The starting design was an 88-residue minibinder set against a helix-turn-helix transcriptional regulator from an uncultured Megasphaera species, or possibly one domain of that protein. It met the target with its first helix, its third helix and the loop that follows. All the structures and binding effects described here were computed, and would need experiments to confirm them.

Target sequence: MMWRKAMPPGATVRDVLAERGMTVPVFARLMGFSEARAEAFLCGDALLTPEIAAALEKILGVPARFWRNLELSYRADLTKVLEEDMV

Starting binder: SMEEILGYPYRKVALAIVAAHEAYDTEPEEAIKEKFRELIREMYRKGVTLEDIIDFARKAAEMLKPGNDPEILDKLYEIFKELAEELA

The predicted pose of the binder on its target:
């Protein structure tokens, strides 16, 4: 089942960027990120904060509540994966 | 990779359901259904099973409930499920 592998919200952001034809450098500039920070975020190495969720809505048109819900779901999934690894 | 393929279908379902939720009061139901059909057909072409499609829709609808209308999300889940069964 896919719930056993945590899927970071950055993967979904990357899908939307591809659909819109937006490059990572352009995304980084619009977010106010360095390109390194943008790549870390898209790889799932960074938290999706409420401020980032709002920026994603402004830039991509996907509701901030969607991104915040994805982040909460990811954190819950990550906790399950970590608990299984600690057994 | 198979993991990327399986992750991609869930993400597309979640995006489709949130878009339908946002459009619920402004788009005719048939327009929402046709967008769901297009996605479901693509998922079947890529080998996603009916069981997984229903599971993705259920998980996406539940994930979206905080801060949204749960009755609308439950209806969108049922619509998605019925279409997946019809197109199976």
């Amino acid at each position: 089942m896919m719930w056993r592998k945590a899927m970071p919200p950055g993967a979904t952001v990357r899908d939307v960027l591809a659909e819109r034809g937006m490059t990572v450098p352009v995304f980084a500039r619009l977010m106010g990120f360095s390109e390194a920070r943008a790549e870390a975020f898209l790889c799932g190495d960074a938290l999706l904060t409420p401020e980032i969720a709002a920026a994603l809505e402004k830039i991509l048109g996907v509701p901030a509540r969607f991104w915040r819900n994805l982040e909460l779901s990811y954190r819950a999934d990550l906790t399950k994966v970590l608990e299984e690894d600690m057994v | 990779s198979m993991e990327e393929i399986l992750g991609y279908p869930y993400r597309k379902v979640a995006l489709a359901i949130v878009a339908a939720h946002e459009a619920y009061d402004t788009e005719p139901e048939e327009a929402i259904k046709e967008k769901f059909r297009e996605l479901i057909r693509e998922m079947y072409r890529k080998g996603v099973t009916l069981e997984d499609i229903i599971d993705f829709a259920r998980k996406a609808a539940e994930m979206l409930k905080p801060g949204n209308d749960p009755e609308i999300l439950d209806k969108l889940y049922e619509i998605f499920k019925e279409l997946a069964e019809e197109l199976a």

Along the binder's first helix, L6 and Y10 lay against the target's M2 and M7, while E3 and R11 made salt bridges to its K5 and D15. Farther along, the binder's A14, L15 and V18 gathered around the target's F66. From the other side, binder residues M63, L64 and P66 each made a backbone hydrogen bond to the target's N69. Each mutant was built on, and compared with, the best design so far, which I call the template.

The first mutant carried Y10→F on the binder's first helix, where the tyrosine had rested against the target's M7. Predicted affinity decreased relative to the template. The mutant had no reliable binding pose, so there were no new contacts to inspect. Phenylalanine keeps the ring and drops only the hydroxyl, which suggests that the hydroxyl mattered, although no hydrogen bond to the target accounted for it.

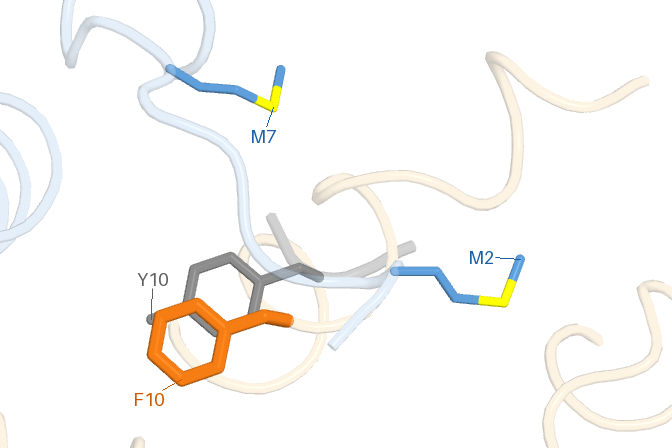
Y10→F near the target's M2 and M7, with the old side chain in gray, the new one in orange and target residues in blue. Dashes in these pictures mark polar contacts in a single prediction; the discussion ignores those that don't recur across predictions.

K59→E reversed a charge on the third helix, at a lysine that only grazed the target's M1 and W3. As a result, computed affinity fell, and the binder could not be placed with confidence. Lysine can lay its long chain and positive tip against a tryptophan ring, and the shorter, negative glutamate may have been a poor substitute.

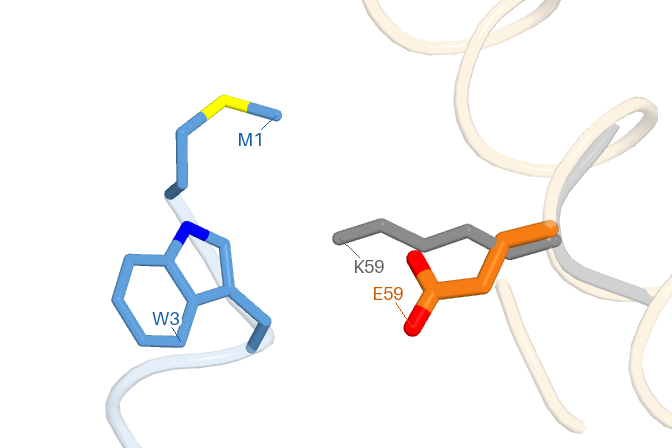
K59→E overlaid on the template's pose, beside the target's M1 and W3.

In the loop after the third helix, G67→Q replaced a glycine whose backbone hydrogen-bonded to the target's R65. The prediction was that this weakened binding. No dependable pose emerged. Glycine can take backbone angles that other residues find costly, and the loop may have needed that freedom to reach the target.

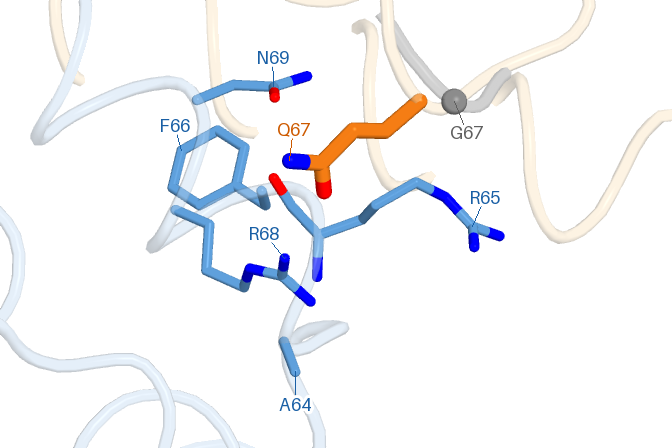
G67→Q on the template's pose, with the target's A64, R65, F66, R68 and N69.

The next mutant had L15→R, in the middle of the first helix, where leucine had nestled among the target's T12, V16, V62 and F66. Modelled affinity was lower than the template's, and the placement was uncertain. In this template, a long, charged side chain may have been hard to accommodate on a mostly nonpolar patch.

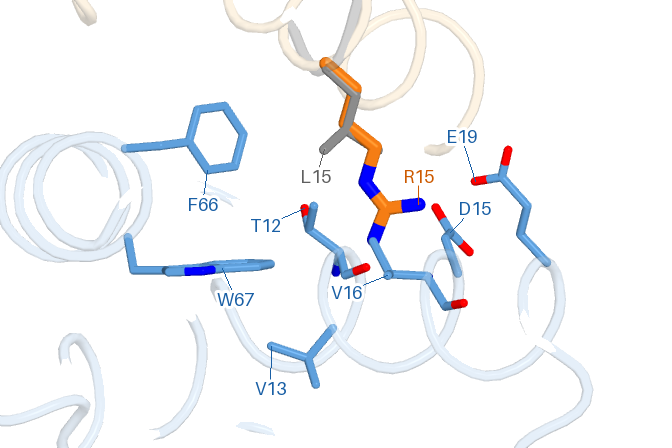
L15→R on the template's pose, among the target's T12, V13, D15, V16, E19, F66 and W67.

Y10→I/R11→V changed two neighbors at once. The tyrosine had touched the target's M7, and the arginine had lain along its A11 and T12 while pairing with D15. With both substitutions, predicted affinity dropped and no convincing complex formed. The pair removed a ring and a positive charge and brought in two β-branched residues, which tend to suit helices poorly. Any of these could have contributed.

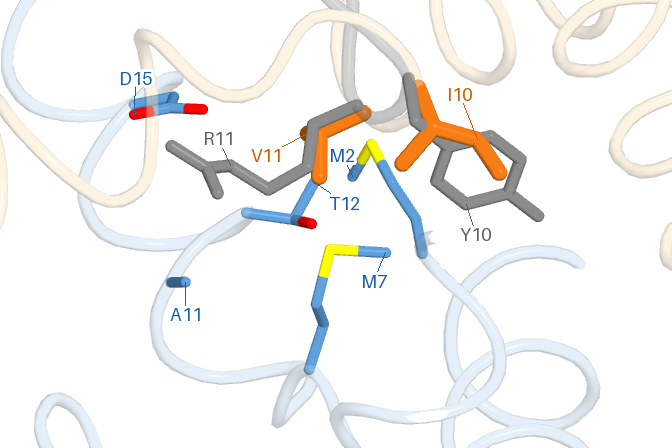
Y10→I/R11→V on the template's pose, facing the target's M2, M7, A11, T12 and D15.

R11→I altered only that arginine, with its contacts to the target's A11 and T12 and its salt bridge to D15. This substitution was expected to weaken binding. The pose was again unresolved. Isoleucine offers nonpolar surface but cannot pair with aspartate, so the lost charge and reach were plausible causes.

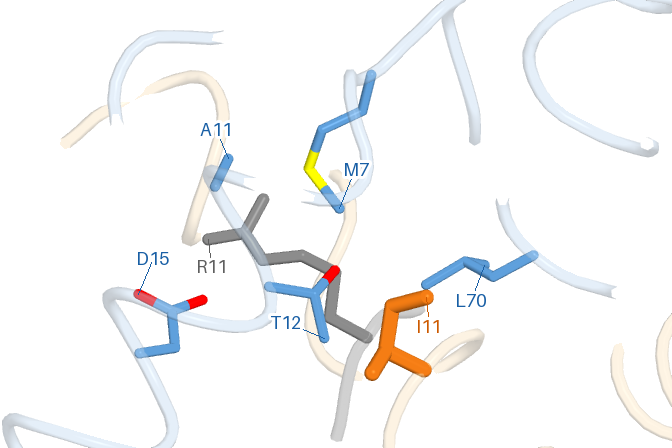
R11→I with the target's M7, A11, T12, D15 and L70.

Another mutant put L15→F at the leucine that touched the target's T12, V16, V62 and F66. Its computed affinity decreased relative to the template, with no trustworthy pose to examine. The position stayed hydrophobic, so shape may have been the difficulty, since a rigid ring has few ways to settle among close neighbors.

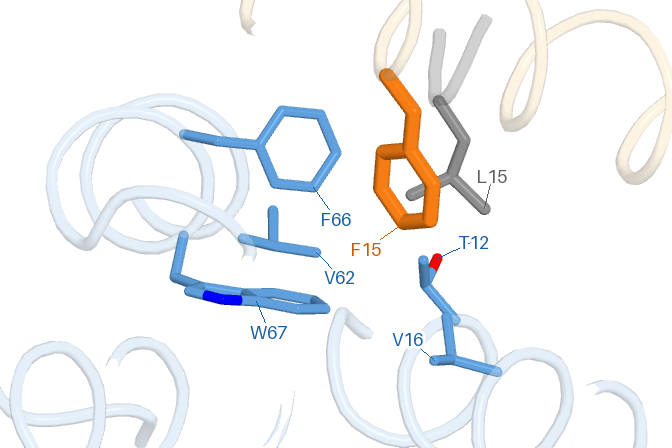
L15→F among the target's T12, V16, V62, F66 and W67.

E22→N/D55→A removed two negative charges from the binder. E22, late in the first helix, had leaned on the target's P63, while D55 on the third helix had no lasting contact with the target. Together the substitutions lowered predicted affinity and left the binding mode unclear. Position 22 was the more obvious suspect because it lay at the interface, but an effect of D55→A on the binder's own fold could not be excluded.

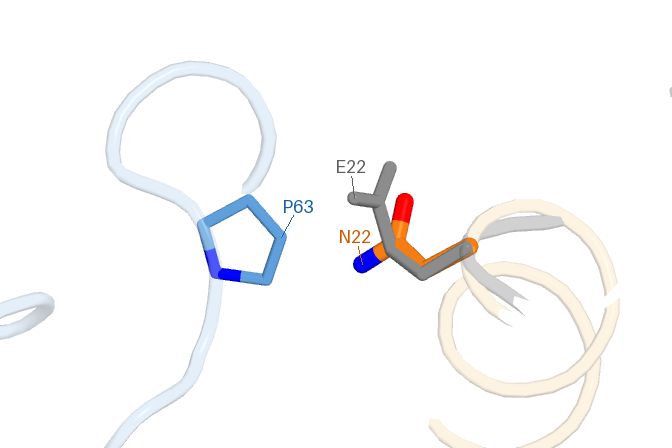
E22→N on the template's pose, next to the target's P63.

R11→K/K65→F exchanged the arginine that met the target's A11, T12 and D15, along with a third-helix lysine that just brushed its N69. The modelled effect was weaker binding, without a well-defined pose. Lysine preserves the charge but lacks arginine's flat, hydrogen-bonding head, which may have mattered against D15. The new ring at position 65 could equally have been responsible.

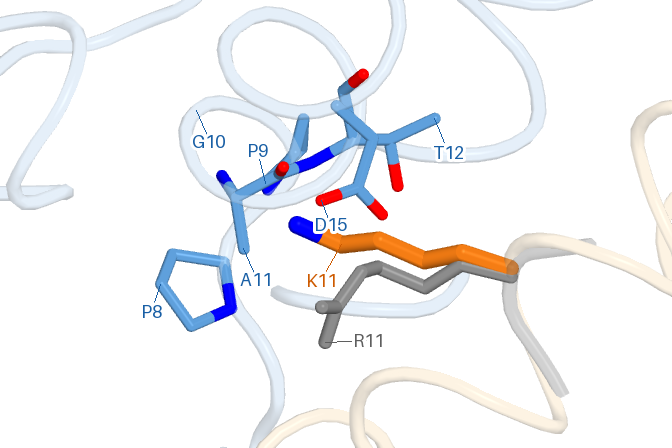
R11→K on the template's pose, with the target's P8, P9, G10, A11, T12 and D15.

Next came V18→F on the first helix, where valine had sat against the target's P63 and F66. Predicted affinity increased greatly relative to the template, and this mutant became the new template. Phenylalanine touched the same residues, probably covering them more fully, since an aromatic ring packs well against both proline and another ring.

The surrounding contacts shifted too. The binder's E22 left the target's P63 for a salt bridge with R65, and the binder's R11 reached the target's M7. The gain came even though the binder's L15 lost touch with the target's V16, its L64 lost the backbone hydrogen bond to N69, and its E3 came near the like-charged D15.

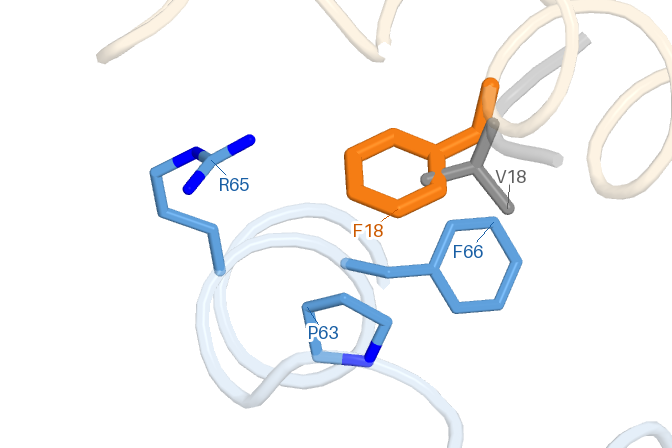
V18→F against the target's P63, R65 and F66.

On that template, Y8→F/L15→R changed a tyrosine lying against the target's D15 and a leucine that now touched its T12 and F66. As a result, computed affinity rose, and both substitutions were carried forward. F8 stayed against D15, while R15 kept the leucine's contacts and added a salt bridge to the target's E19. The binder's F18 also gained contact with the target's R65, and its E3 was no longer close to D15.

Arginine seemed to suit the spot by packing with its stem and pairing with its tip. Yet L15→R alone had lowered predicted affinity in the starting design. F18 may have settled the helix so that the arginine could reach E19, or Y8→F may have supplied the benefit. No mutant separated these possibilities.

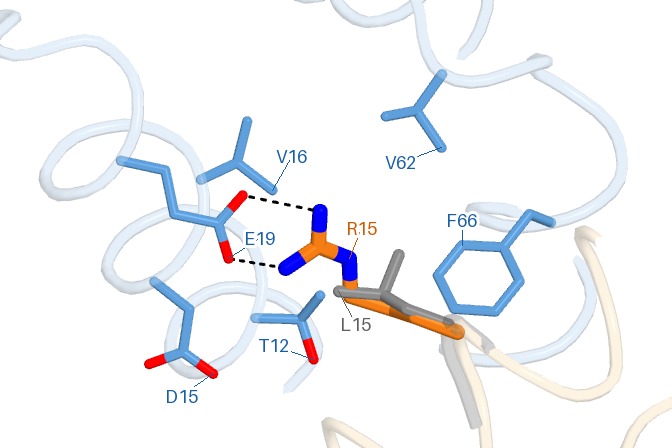
L15→R with the target's T12, D15, V16, E19, V62 and F66.

Y10→F/A14→L revisited the tyrosine on the target's M7 and enlarged an alanine that by now scarcely reached its F66. The pair was predicted to weaken binding. F10 still touched M7, L14 met the target's F66 and L70, and the binder's L64 regained its backbone hydrogen bond to N69. However, the binder's M63 and L64 stopped packing against N69, and its N68 lost a hydrogen bond to the same residue. The leucine may have nudged the third helix and loop aside, but Y10→F had already fared poorly alone, so the blame could not be assigned.

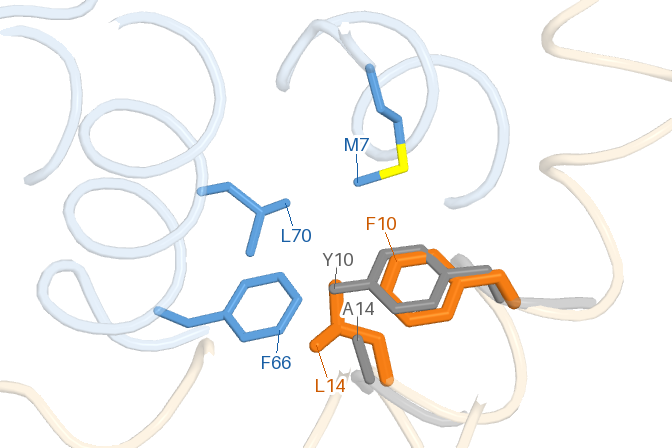
Y10→F/A14→L beside the target's M7, F66 and L70.

The mutant E22→D/L64→A shortened two binder side chains: the glutamate paired with the target's R65, and the third-helix leucine resting on its F66 and N69. Modelled affinity fell far below the template's, and no reliable pose remained. Aspartate may have been too short to hold the salt bridge, and alanine would leave much of the leucine's space empty. Either could explain the loss.

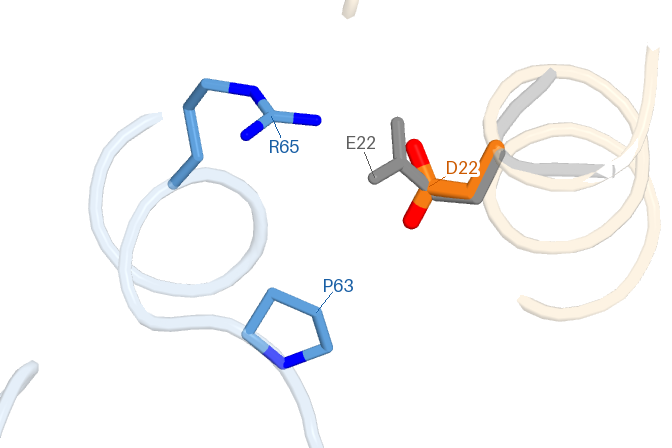
E22→D on the template's pose, near the target's P63 and R65.

L6→E/K59→E placed two acids by the target's N-terminus, where the binder's L6 touched M1 and its K59 now lay against W3. With these substitutions, predicted affinity dropped sharply, and the binder's position became uncertain. Methionine and tryptophan offer largely nonpolar surfaces, which would give a carboxylate little in return for the water it sheds.

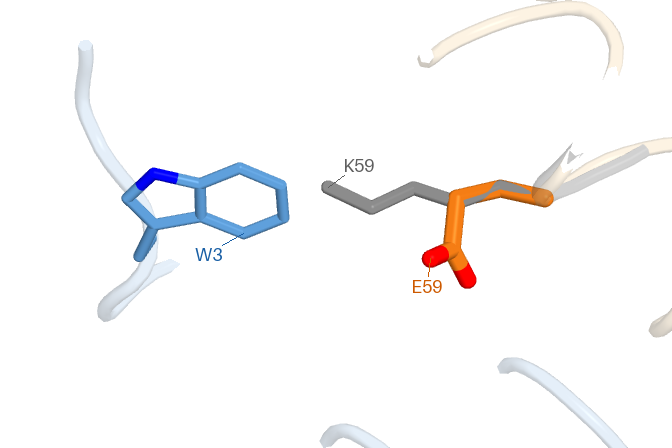
K59→E on the template's pose, beside the target's W3.

P66→E replaced the loop proline that touched the target's L72 and made a backbone hydrogen bond to its N69. Binding was expected to be about unchanged, and the template was kept. Glutamate lost the L72 contact but preserved the hydrogen bond, suggesting that the backbone mattered more here than the side chain.

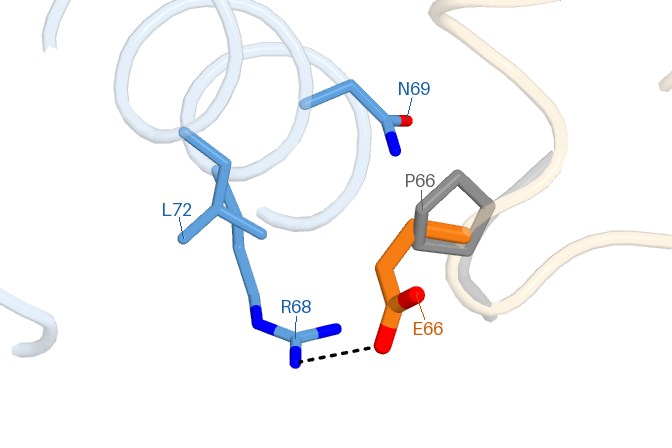
P66→E with the target's R68, N69 and L72.

F56→M/K59→E changed two third-helix residues, a phenylalanine with no persistent target contact and the lysine lying on the target's W3. Computed affinity decreased greatly relative to the template. Neither new residue held a contact with the target, so the packing on W3 was gone. That fit the other mutants carrying K59→E, although F56→M might also have disturbed the binder's own packing.

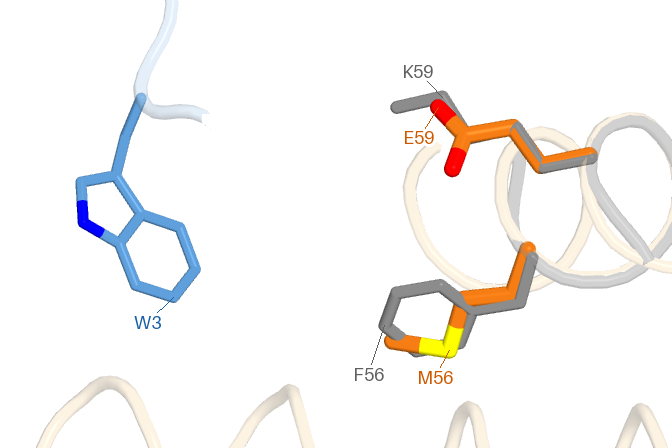
F56→M/K59→E, shown with the target's W3.

The best design overall was therefore Y8→F/L15→R/V18→F, with a confidently modelled interface and far stronger predicted binding than the starting design.

Final binder: SMEEILGFPYRKVARAIFAAHEAYDTEPEEAIKEKFRELIREMYRKGVTLEDIIDFARKAAEMLKPGNDPEILDKLYEIFKELAEELA

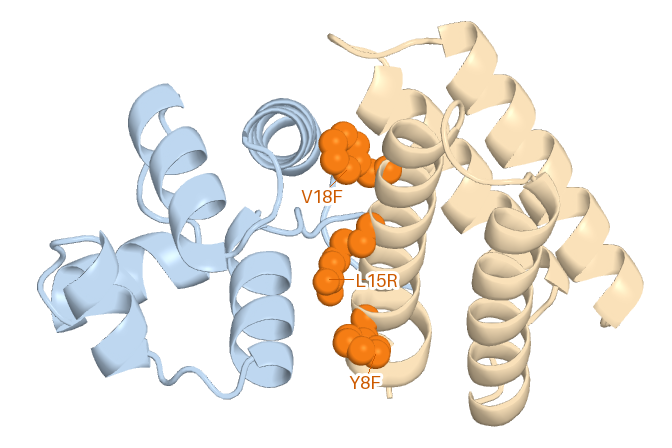
The final complex, with the target in pale blue, the binder in pale orange and the side chains that differ from the start as orange spheres.

For this target, the predictions favored a binder that covered the nonpolar patch around F66 and met the charges at its rim. The clearest preference was for phenylalanine at binder position 18, against the target's P63, R65 and F66, with the binder's L64 also on F66 and its M63 on L70. Around the rim, the best design paired R11 with the target's D15, K12 and R15 with its E19, and E22 with its R65. Arginine at position 15 was favored only in the company of F8 and F18.

The predictions also favored keeping the binder's Y10 on the target's M7, its K59 on W3, and glycine at loop position 67, while position 66 accepted glutamate with its backbone bond to N69 intact. They argued against an acid at position 59, against replacing R11 and, in the starting design, against a ring at position 15. On the weaker evidence of paired substitutions, they also discouraged an acid at position 6, extra bulk at position 14 and shorter side chains at positions 22 and 64.